Designing a nanobody against shikimate kinase

How does a binder grip a largely helical surface where greasy side chains sit among acids, bases and amides? This site on shikimate kinase poses that problem: covering the hydrophobic groups also takes water away from their polar neighbours, which then need new partners.

Target sequence: MADERNNIVLIGMPGAGKSTIGVLLAKQLAKNFVDTDVIIQSVEGRTLQHIVDHEGHLALRAIEERELTQLSLSNHIIATGGSAAYSERAMAALRRNGVIVYLKVGYPTLARRVTNLGSRGIAKAAHQTLADVFAERIPLYEQHADIVIDCDSLNQEQIVESICTALGNHPHRQ

Starting nanobody: QVQLQESGGGLVQPGGSLRLSCAASGTTFRINVMGWYRQAPGKERELVASINSRGRTNYAESVEGRFTISRDNVKNTLYLQMNSLKPEDTAMYYCRDINTDSWGQGTQVTVSS

A model of the two together, with the target as the first chain:
């Protein structure tokens, strides 16, 4: 029974609800939960924003690639940072032990939720707006996702239910 | 590490067509998300179209239905077919490997009578 359980990896934009949905999903499926941004901050002894401010967004992405590639977890919900999808190596590592679930949220909803863009440690170039980041990242999330959940018009309970239904119908990684 | 070279730009009349090409070198073209960006005089560079390794495409609203992005993973070449061109499409067009943030030199497209 434990050997049949895999990790569930949540990807998506900042403000997509990865940590909130991840905790609810972990509770329902009897899995552990981790937020990789918390892991990065703990290992580095710095906030993500401090890294971006002092070393730049590409340095943060390199740290993220290293930490995600080194993860050795089972029976976890893994909420990833919004920029994890840039790294083919990190995503391949996560896929070996888990199913990749993209929490898709439309730009208007994200714009309302993300009010602290400059302090959230988002790995972006300084000139990029949230809209710029959105347009750039959607194809990355779509490329990596095994399952796509369209979260617009769904509440948290419905999103969790949709994920669970999709997992039951996913006998192969496609 | 990725080197990108655009071609196919030029002068065209409104309503005309052009096909841009981007020859890529390096090992990651086949697995990376590729995009076309453009920069008109006095404006910021903007995403025009992107295509991921699975063939899924995304288009700016201003070009949807008129432009088609495609990729040839055998030739390591990215394409942009531009139809029904308008003066507003006049810009320098750039090929980009979005994963690596690698850019080509650009090719000029000018739409005027």
């Amino acid at each position: 029974m434990a050997d049949e359980r895999n990790n569930i990896v949540l990807i998506g934009m900042p403000g997509a609800g990865k940590s909130t949905i991840g905790v609810l999903l972990a509770k329902q499926l009897a899995k552990n939960f981790v937020d990789t941004d918390v892991i990065i901050q703990s290992v580095e002894g710095r906030t993500l924003q401090h890294i971006v401010d002092h070393e730049g967004h590409l340095a943060l992405r390199a740290i993220e690639e290293r930490e995600l590639t080194q993860l050795s977890l089972s029976n976890h919900i893994i909420a990833t940072g919004g920029s994890a999808a840039y790294s083919e190596r990190a995503m391949a590592a996560l896929r070996r032990n888990g199913v990749i679930v993209y929490l898709k949220v439309g730009y208007p909803t994200l714009a309302r939720r993300v009010t602290n863009l400059g302090s959230r440690g988002i790995a972006k170039a300084a000139h990029q707006t949230l809209a710029d980041v959105f347009a750039e990242r959607i194809p990355l999330y779509e490329q990596h996702a095994d399952i796509v959940i369209d979260c617009d018009s769904l509440n948290q309970e419905q999103i969790v239910e949709s994920i669970c239904t999709a997992l039951g119908n996913h006998p192969h990684r496609q | 590490q990725v080197q990108l070279q655009e071609s196919g730009g030029g002068l065209v009349q409104p309503g005309g067509s052009l096909r841009l090409s981007c020859a890529a070198s390096g090992t990651t073209f086949r697995i990376n998300v590729m995009g076309w960006y453009r920069q008109a005089p006095g404006k910021e560079r903007e995403l025009v179209a992107s295509i991921n390794s699975r063939g899924r495409t995304n288009y700016a609203e201003s070009v949807e239905g008129r432009f088609t992005i495609s990729r040839d993973n055998v030739k390591n070449t990215l394409y942009l077919q531009m139809n029904s061109l308008k003066p507003e499409d006049t810009a320098m067009y750039y090929c980009r490997d979005i994963n690596t943030d690698s850019w080509g030199q650009g090719t000029q497209v000018t739409v005027s009578s």

Every structure and binding outcome here comes from computation, not measurement. Residues are numbered sequentially along each chain, without an antibody numbering scheme.

At the start, the nanobody's three binding loops, CDR1, CDR2 and CDR3, meet the target helix running from A135 to H144, and CDR3 also reaches target R61 and Y86. Each step makes substitutions in the working design, meaning the best design so far, and is judged against it.

1. Would V33A+S50N+R56Y+N99Q bind better or worse than the starting design? Prediction: better, and it becomes the working design. In CDR3, Q99 keeps the asparagine's hydrogen bonds to target R61 and Y86, adds others to E88 and Q143, and packs against Y86 and L140. In CDR2, Y56 trades a salt bridge with target E142 for packing on I138, P139 and E142, while N50 bonds to the A135 backbone and rests on P139. In CDR1, A33 loses valine's packing on target P139 and L140. Glutamine's reach and tyrosine's broad ring plausibly help, but no substitution can take sole credit.

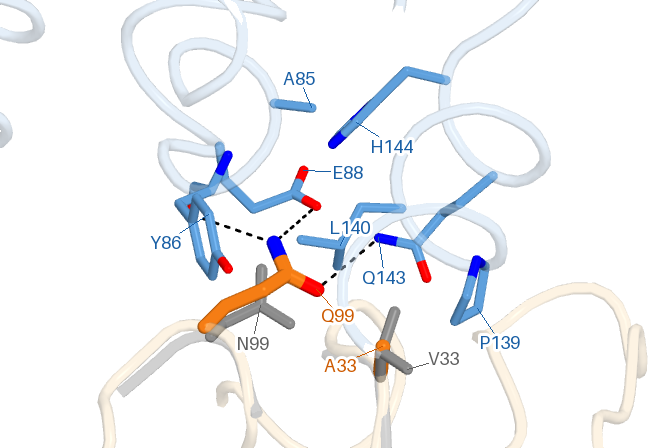
N99Q and V33A near target Y86, E88, P139, L140 and Q143, with old side chains gray, new ones orange and target residues blue. Throughout, dashed lines are the polar contacts of just the one model drawn; a bond that most other predictions lack is treated as absent in the text.

2. Frankly, is N32T bad news for binding? Prediction: yes, binding suffers, so N32 stays. This CDR1 asparagine only brushes target E88 and Q143, and threonine brushes Q143 alone. Such faint contacts do not explain the loss.

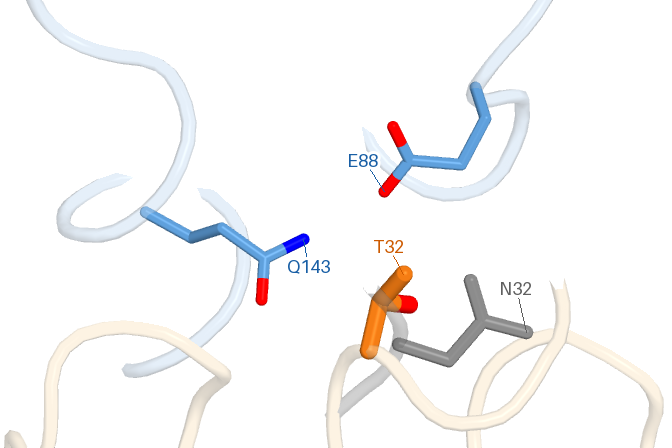
N32T beside target E88 and Q143.

3. Is it true, as a colleague suspects, that I31M+N52R+R54I+D101L binds more poorly? Prediction: yes, far more poorly, and it is dropped. In the working design, CDR2's N52 and R54 hydrogen-bond to the target backbone, the first at P139 and the second at Q143 and A145. CDR1's I31 touches target E88 and Q143, and CDR3's D101 grazes target L58. The variant has no reliable placement, perhaps because those CDR2 bonds are disrupted.

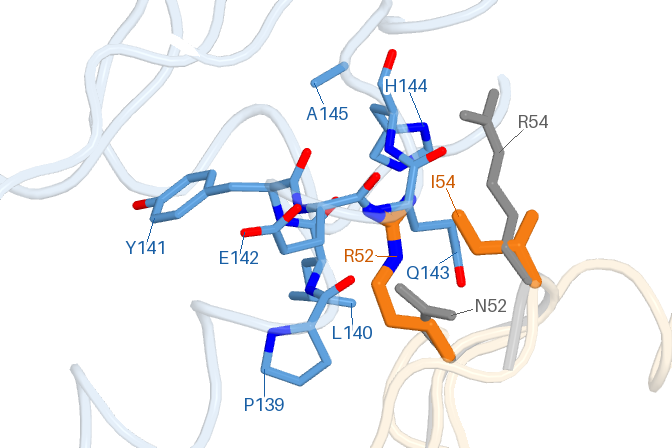
R54I and N52R laid onto the earlier design's pose, near target P139, Q143 and A145.

4. Would N50Y+R96P bind better or worse than the working design? Prediction: far worse, so neither is kept. N50 bonds to the target's A135 backbone, and R96 in CDR3 forms a salt bridge with target E136. The variant cannot be positioned with confidence. Tyrosine may crowd the helix, while proline removes a charge and may bend the loop; either could be responsible.

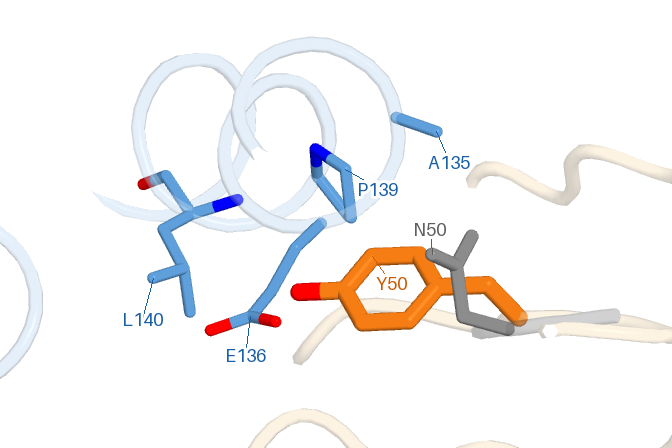
N50Y laid onto the earlier design's pose, near target A135, E136, P139 and L140.

5. Does Q99W spell trouble for binding? Prediction: yes, binding suffers badly, and Q99 stays. Glutamine hydrogen-bonds to target E88, Q143 and the Y86 backbone, whereas the tryptophan variant finds no convincing fit. A bulky indole probably cannot reproduce the bonds of a slender amide that both donates and accepts.

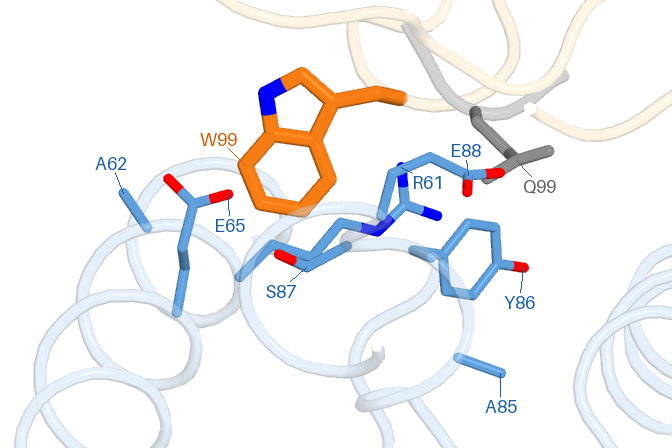
Q99W with target R61, E65, Y86 and E88.

6. Is a colleague right that N52D+I98S weakens binding? Prediction: yes, and the pair is set aside. N52 ordinarily contacts target P139 and Q143, while I98 in CDR3 lies against target E136 and L140. The variant sits differently, with D52 grazing target L58 and S98 against target A59. An added acid near target E142, or the loss of hydrophobic bulk, may disfavor the earlier arrangement.

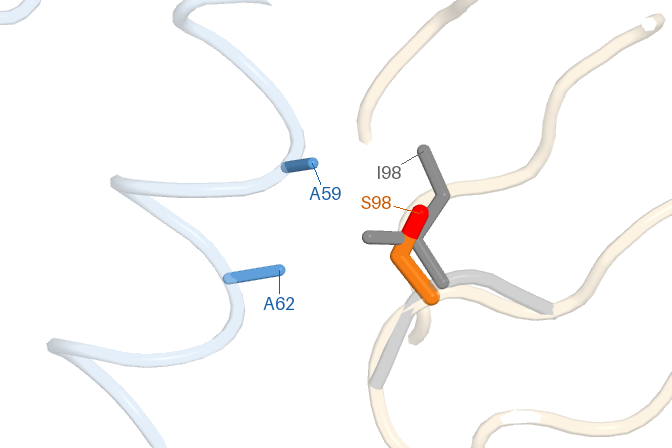
I98S near target A59 and A62, with the old binder laid onto the new pose.

7. Would N58D bind more tightly or more weakly? Prediction: far more weakly, so it is discarded. The binder's N58, in CDR2, only skims target A135, yet aspartate leaves no dependable binding geometry. That light contact cannot explain so large an effect. One possibility is repulsion between the new negative charge and nearby target E136.

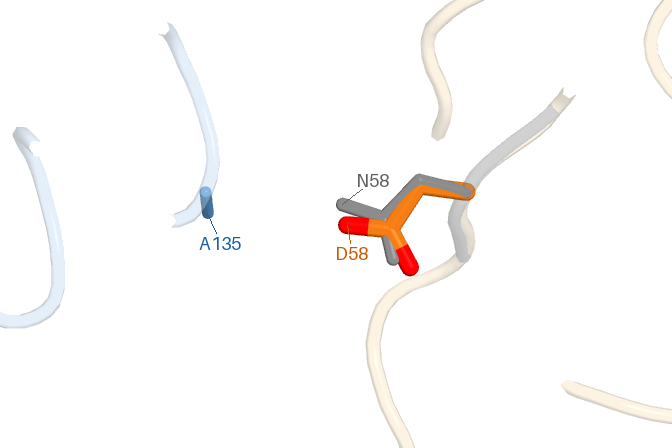
N58D laid onto the earlier design's pose, beside target A135.

8. Plainly put, is A33V bad news? Prediction: no, good news: binding improves, and this becomes the working design. Alanine hardly reaches target L140 and Q143, whereas the restored valine packs against P139 and L140. Its branched side chain seems to cover this hydrophobic patch well enough to outweigh two losses at target Q143: packing from S53 and a hydrogen bond from Q99. A successful combination, as in step 1, can therefore carry an unhelpful substitution.

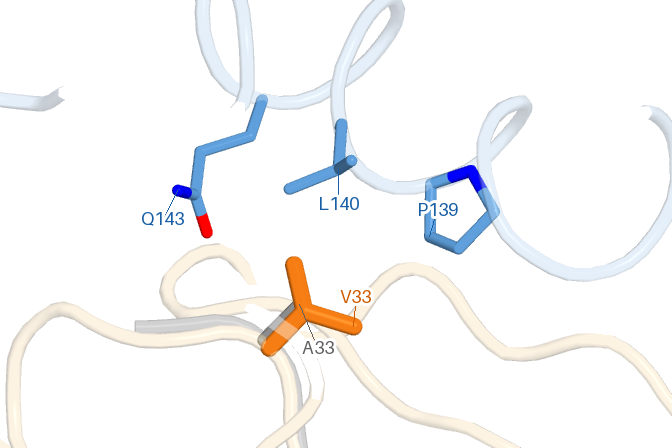
A33V beside target P139, L140 and Q143.

9. Is it true that R96Q binds more poorly than the working design? Prediction: yes, so R96 is retained. Arginine's salt bridge with target E136 disappears, and glutamine makes no lasting contact. The binder's Y37 gains a hydrogen bond to E136 and its I98 gains packing on target Y86, but these apparently fail to replace the charge pair.

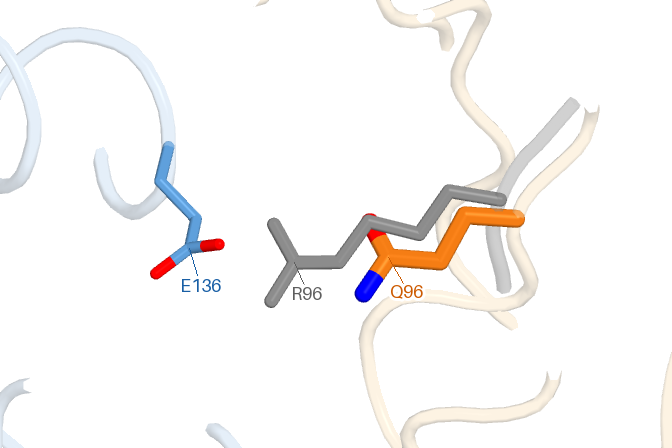
R96Q beside target E136.

10. Would N52E+Q99W bind better or worse? Prediction: far worse, and it goes no further. The binder shifts to another position, giving up N52's bond to the target's P139 backbone and Q99's bonds to target R61, Y86 and E88. Instead, E52 meets target L58, and W99 meets target E65 and R66. Q99W is already damaging alone, so the share due to N52E is unknown.

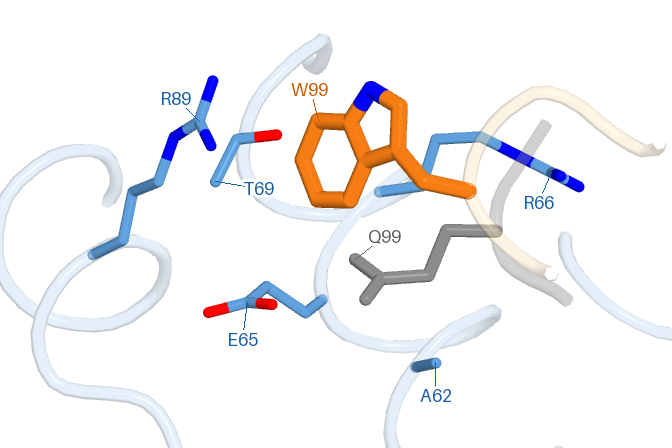
Q99W near target A62, E65 and R66, with the old binder laid onto the new pose.

11. Honestly, does R54K+Y56N+N58V+Q99F hurt binding? Prediction: yes, severely, and the working design stands. No trustworthy complex emerges. Phenylalanine lacks Q99's amide, and asparagine lacks the ring that Y56 lays across target I138, P139 and E142. Both are plausible causes, but R54's bonds to the target backbone and N58's light touch on target A135 are also at stake.

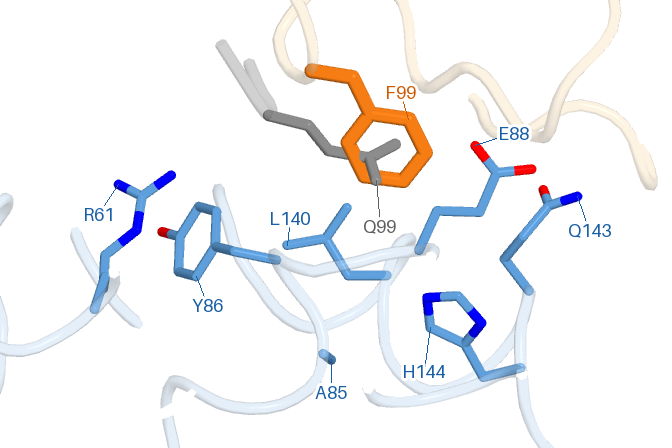
Q99F with target R61, Y86, E88, L140 and Q143.

12. A colleague thinks N50S+N58Y binds more poorly; is that so? Prediction: no, it binds more strongly and becomes the working design. S50 gives up the bond to the target's A135 backbone and only grazes P139, but Y58 now packs against A135. Elsewhere, framework Y37 gains a hydrogen bond to target E136, and Q99 regains its bond to target Q143. A flat ring may suit alanine's small nonpolar surface, although the two substitutions are not tested separately.

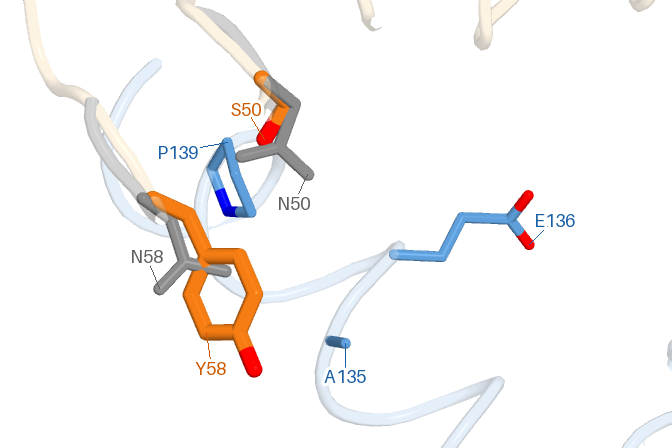
N50S and N58Y near target A135, E136 and P139.

13. Would V33L+Y56R strengthen or weaken binding? Prediction: weaken it greatly, so both are rejected. V33 and Y56 share target P139 as a packing partner, and without them the binder has no credible placement. Leucine may be too large for the spot by target L140, and arginine gives up the aromatic ring. Since the starting design docks with R56, that residue alone is an incomplete explanation.

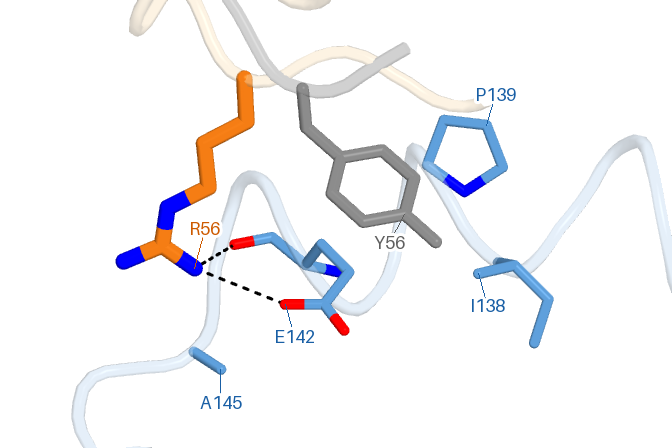
Y56R near target I138, P139, E142 and A145.

14. Is T28S+Y56S+Y58A+Q99T bad news for binding? Prediction: yes, very bad, and none is carried forward. T28 in CDR1 has no persistent target contact, but the other substitutions shorten side chains that reach target I138, P139, A135 and E88. The variant's position is unresolved, plausibly because both tyrosine rings and the glutamine amide vanish together.

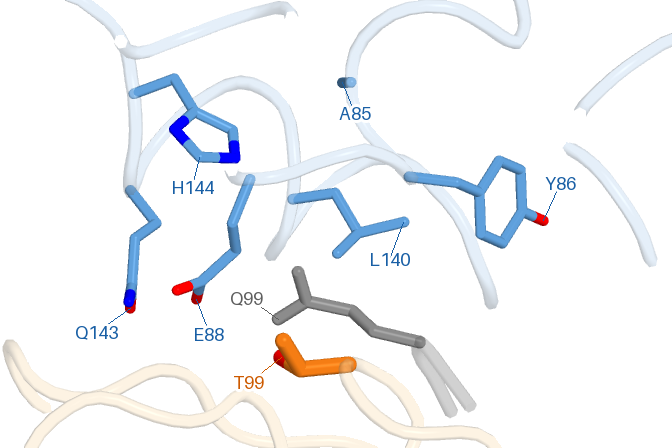
Q99T with target Y86, E88, L140 and Q143.

15. Should we believe a colleague who says N52G+S53I binds more poorly? Prediction: yes, far more poorly, and the pair is dropped. In CDR2, N52 bonds to the target's P139 backbone, and S53 bonds to target Q143 through both backbone and side chain. No reliable arrangement is found for the variant. Neither replacement has a hydrogen-bonding side chain, and glycine may also loosen the loop.

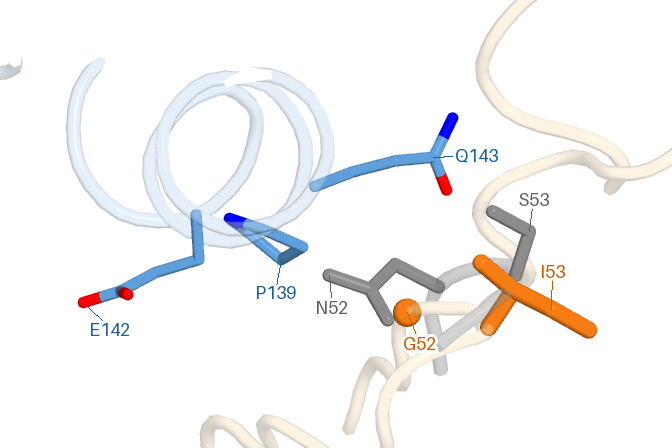
N52G and S53I near target P139, E142 and Q143.

16. Would Q99L bind better or worse than the working design? Prediction: far worse, so glutamine remains. Leucine only brushes target Y86, E88 and L140. The hydrogen bonds to target R61, Y86, E88 and Q143 disappear, as does the bond from the binder's I31 backbone to Q143. Because leucine is roughly glutamine's size, this suggests that the position needs polar groups as well as a fit.

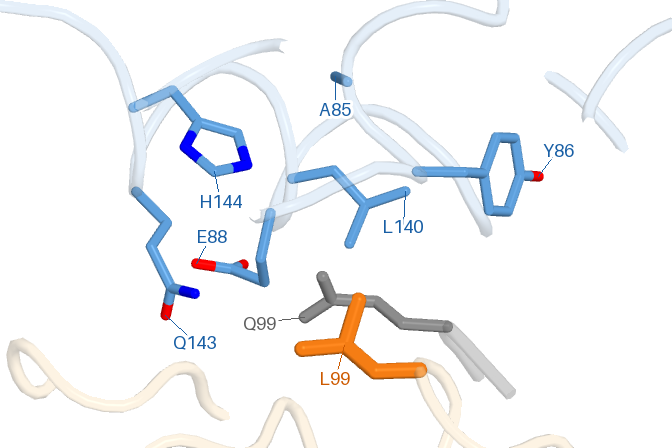
Q99L with target Y86, E88, L140 and Q143.

17. Does Y56N+T57A+Y58N+Q99L mean trouble? Prediction: yes, binding falls sharply, and the working design is unchanged. T57 in CDR2 has no regular target partner, but the tyrosines flanking it cover target A135, I138, P139 and E142. The variant cannot be placed securely. Losing those rings may contribute, though Q99L alone already causes a large predicted loss.

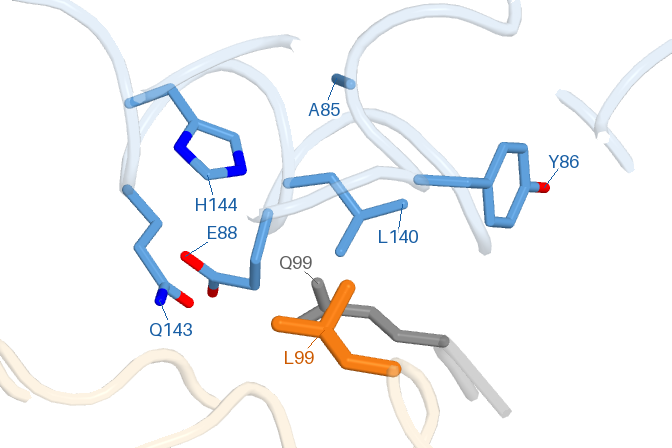
Q99L near target A85, Y86, E88, Q143 and H144.

18. Is it true, as a colleague supposes, that I31L binds more poorly? Prediction: no, binding is comparable, and I31 stays. Both residues hydrogen-bond from the CDR1 backbone to target Q143. A backbone contact can plausibly survive an exchange between such similar side chains.

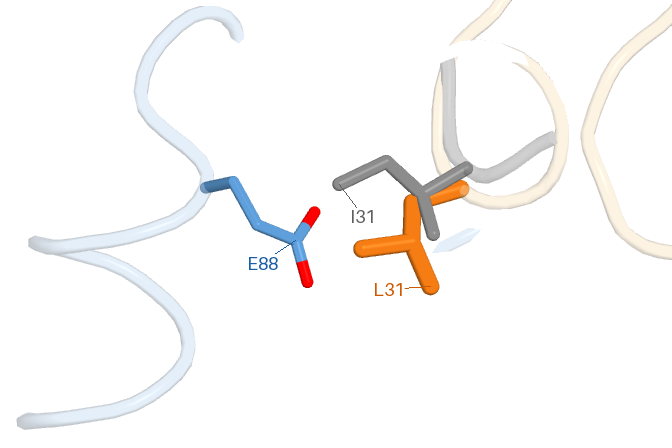
I31L beside target E88.

The best design overall is the one from step 12, which differs from the start by R56Y+N58Y+N99Q. It is predicted to bind far better than the starting nanobody, and its interface is modelled with confidence.

Final sequence: QVQLQESGGGLVQPGGSLRLSCAASGTTFRINVMGWYRQAPGKERELVASINSRGYTYYAESVEGRFTISRDNVKNTLYLQMNSLKPEDTAMYYCRDIQTDSWGQGTQVTVSS

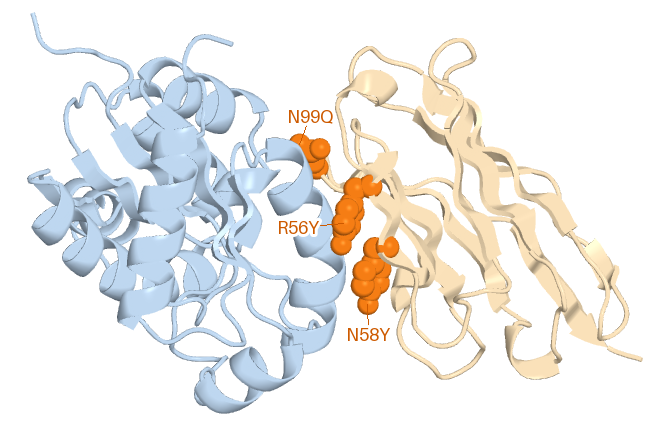
The whole final complex, with the target pale blue, the binder pale orange and side chains that differ from the start as orange spheres.

So what does this target want? The predictions favor a binder that covers the nonpolar parts of the target helix. That means valine at binder position 33 against target P139 and L140, tyrosine at 56 across I138, P139 and E142, and tyrosine at 58 on A135, with a small serine at 50. Valine's advantage over alanine is tested alone, whereas the tyrosines and serine are supported only in combinations.

Around that patch, the predictions favor well-matched polar groups. Glutamine at binder position 99 links target Y86, E88 and Q143, and arginine at 96 pairs with target E136. The binder's N52, S53 and R54 supply hydrogen bonds to target Q143 and the nearby backbone, though their individual contributions are not isolated.

The predictions argue against tryptophan or leucine at binder position 99, aspartate at 58, threonine at 32 and removal of the charge at 96. Position 31, which bonds through its backbone, accepts either isoleucine or leucine.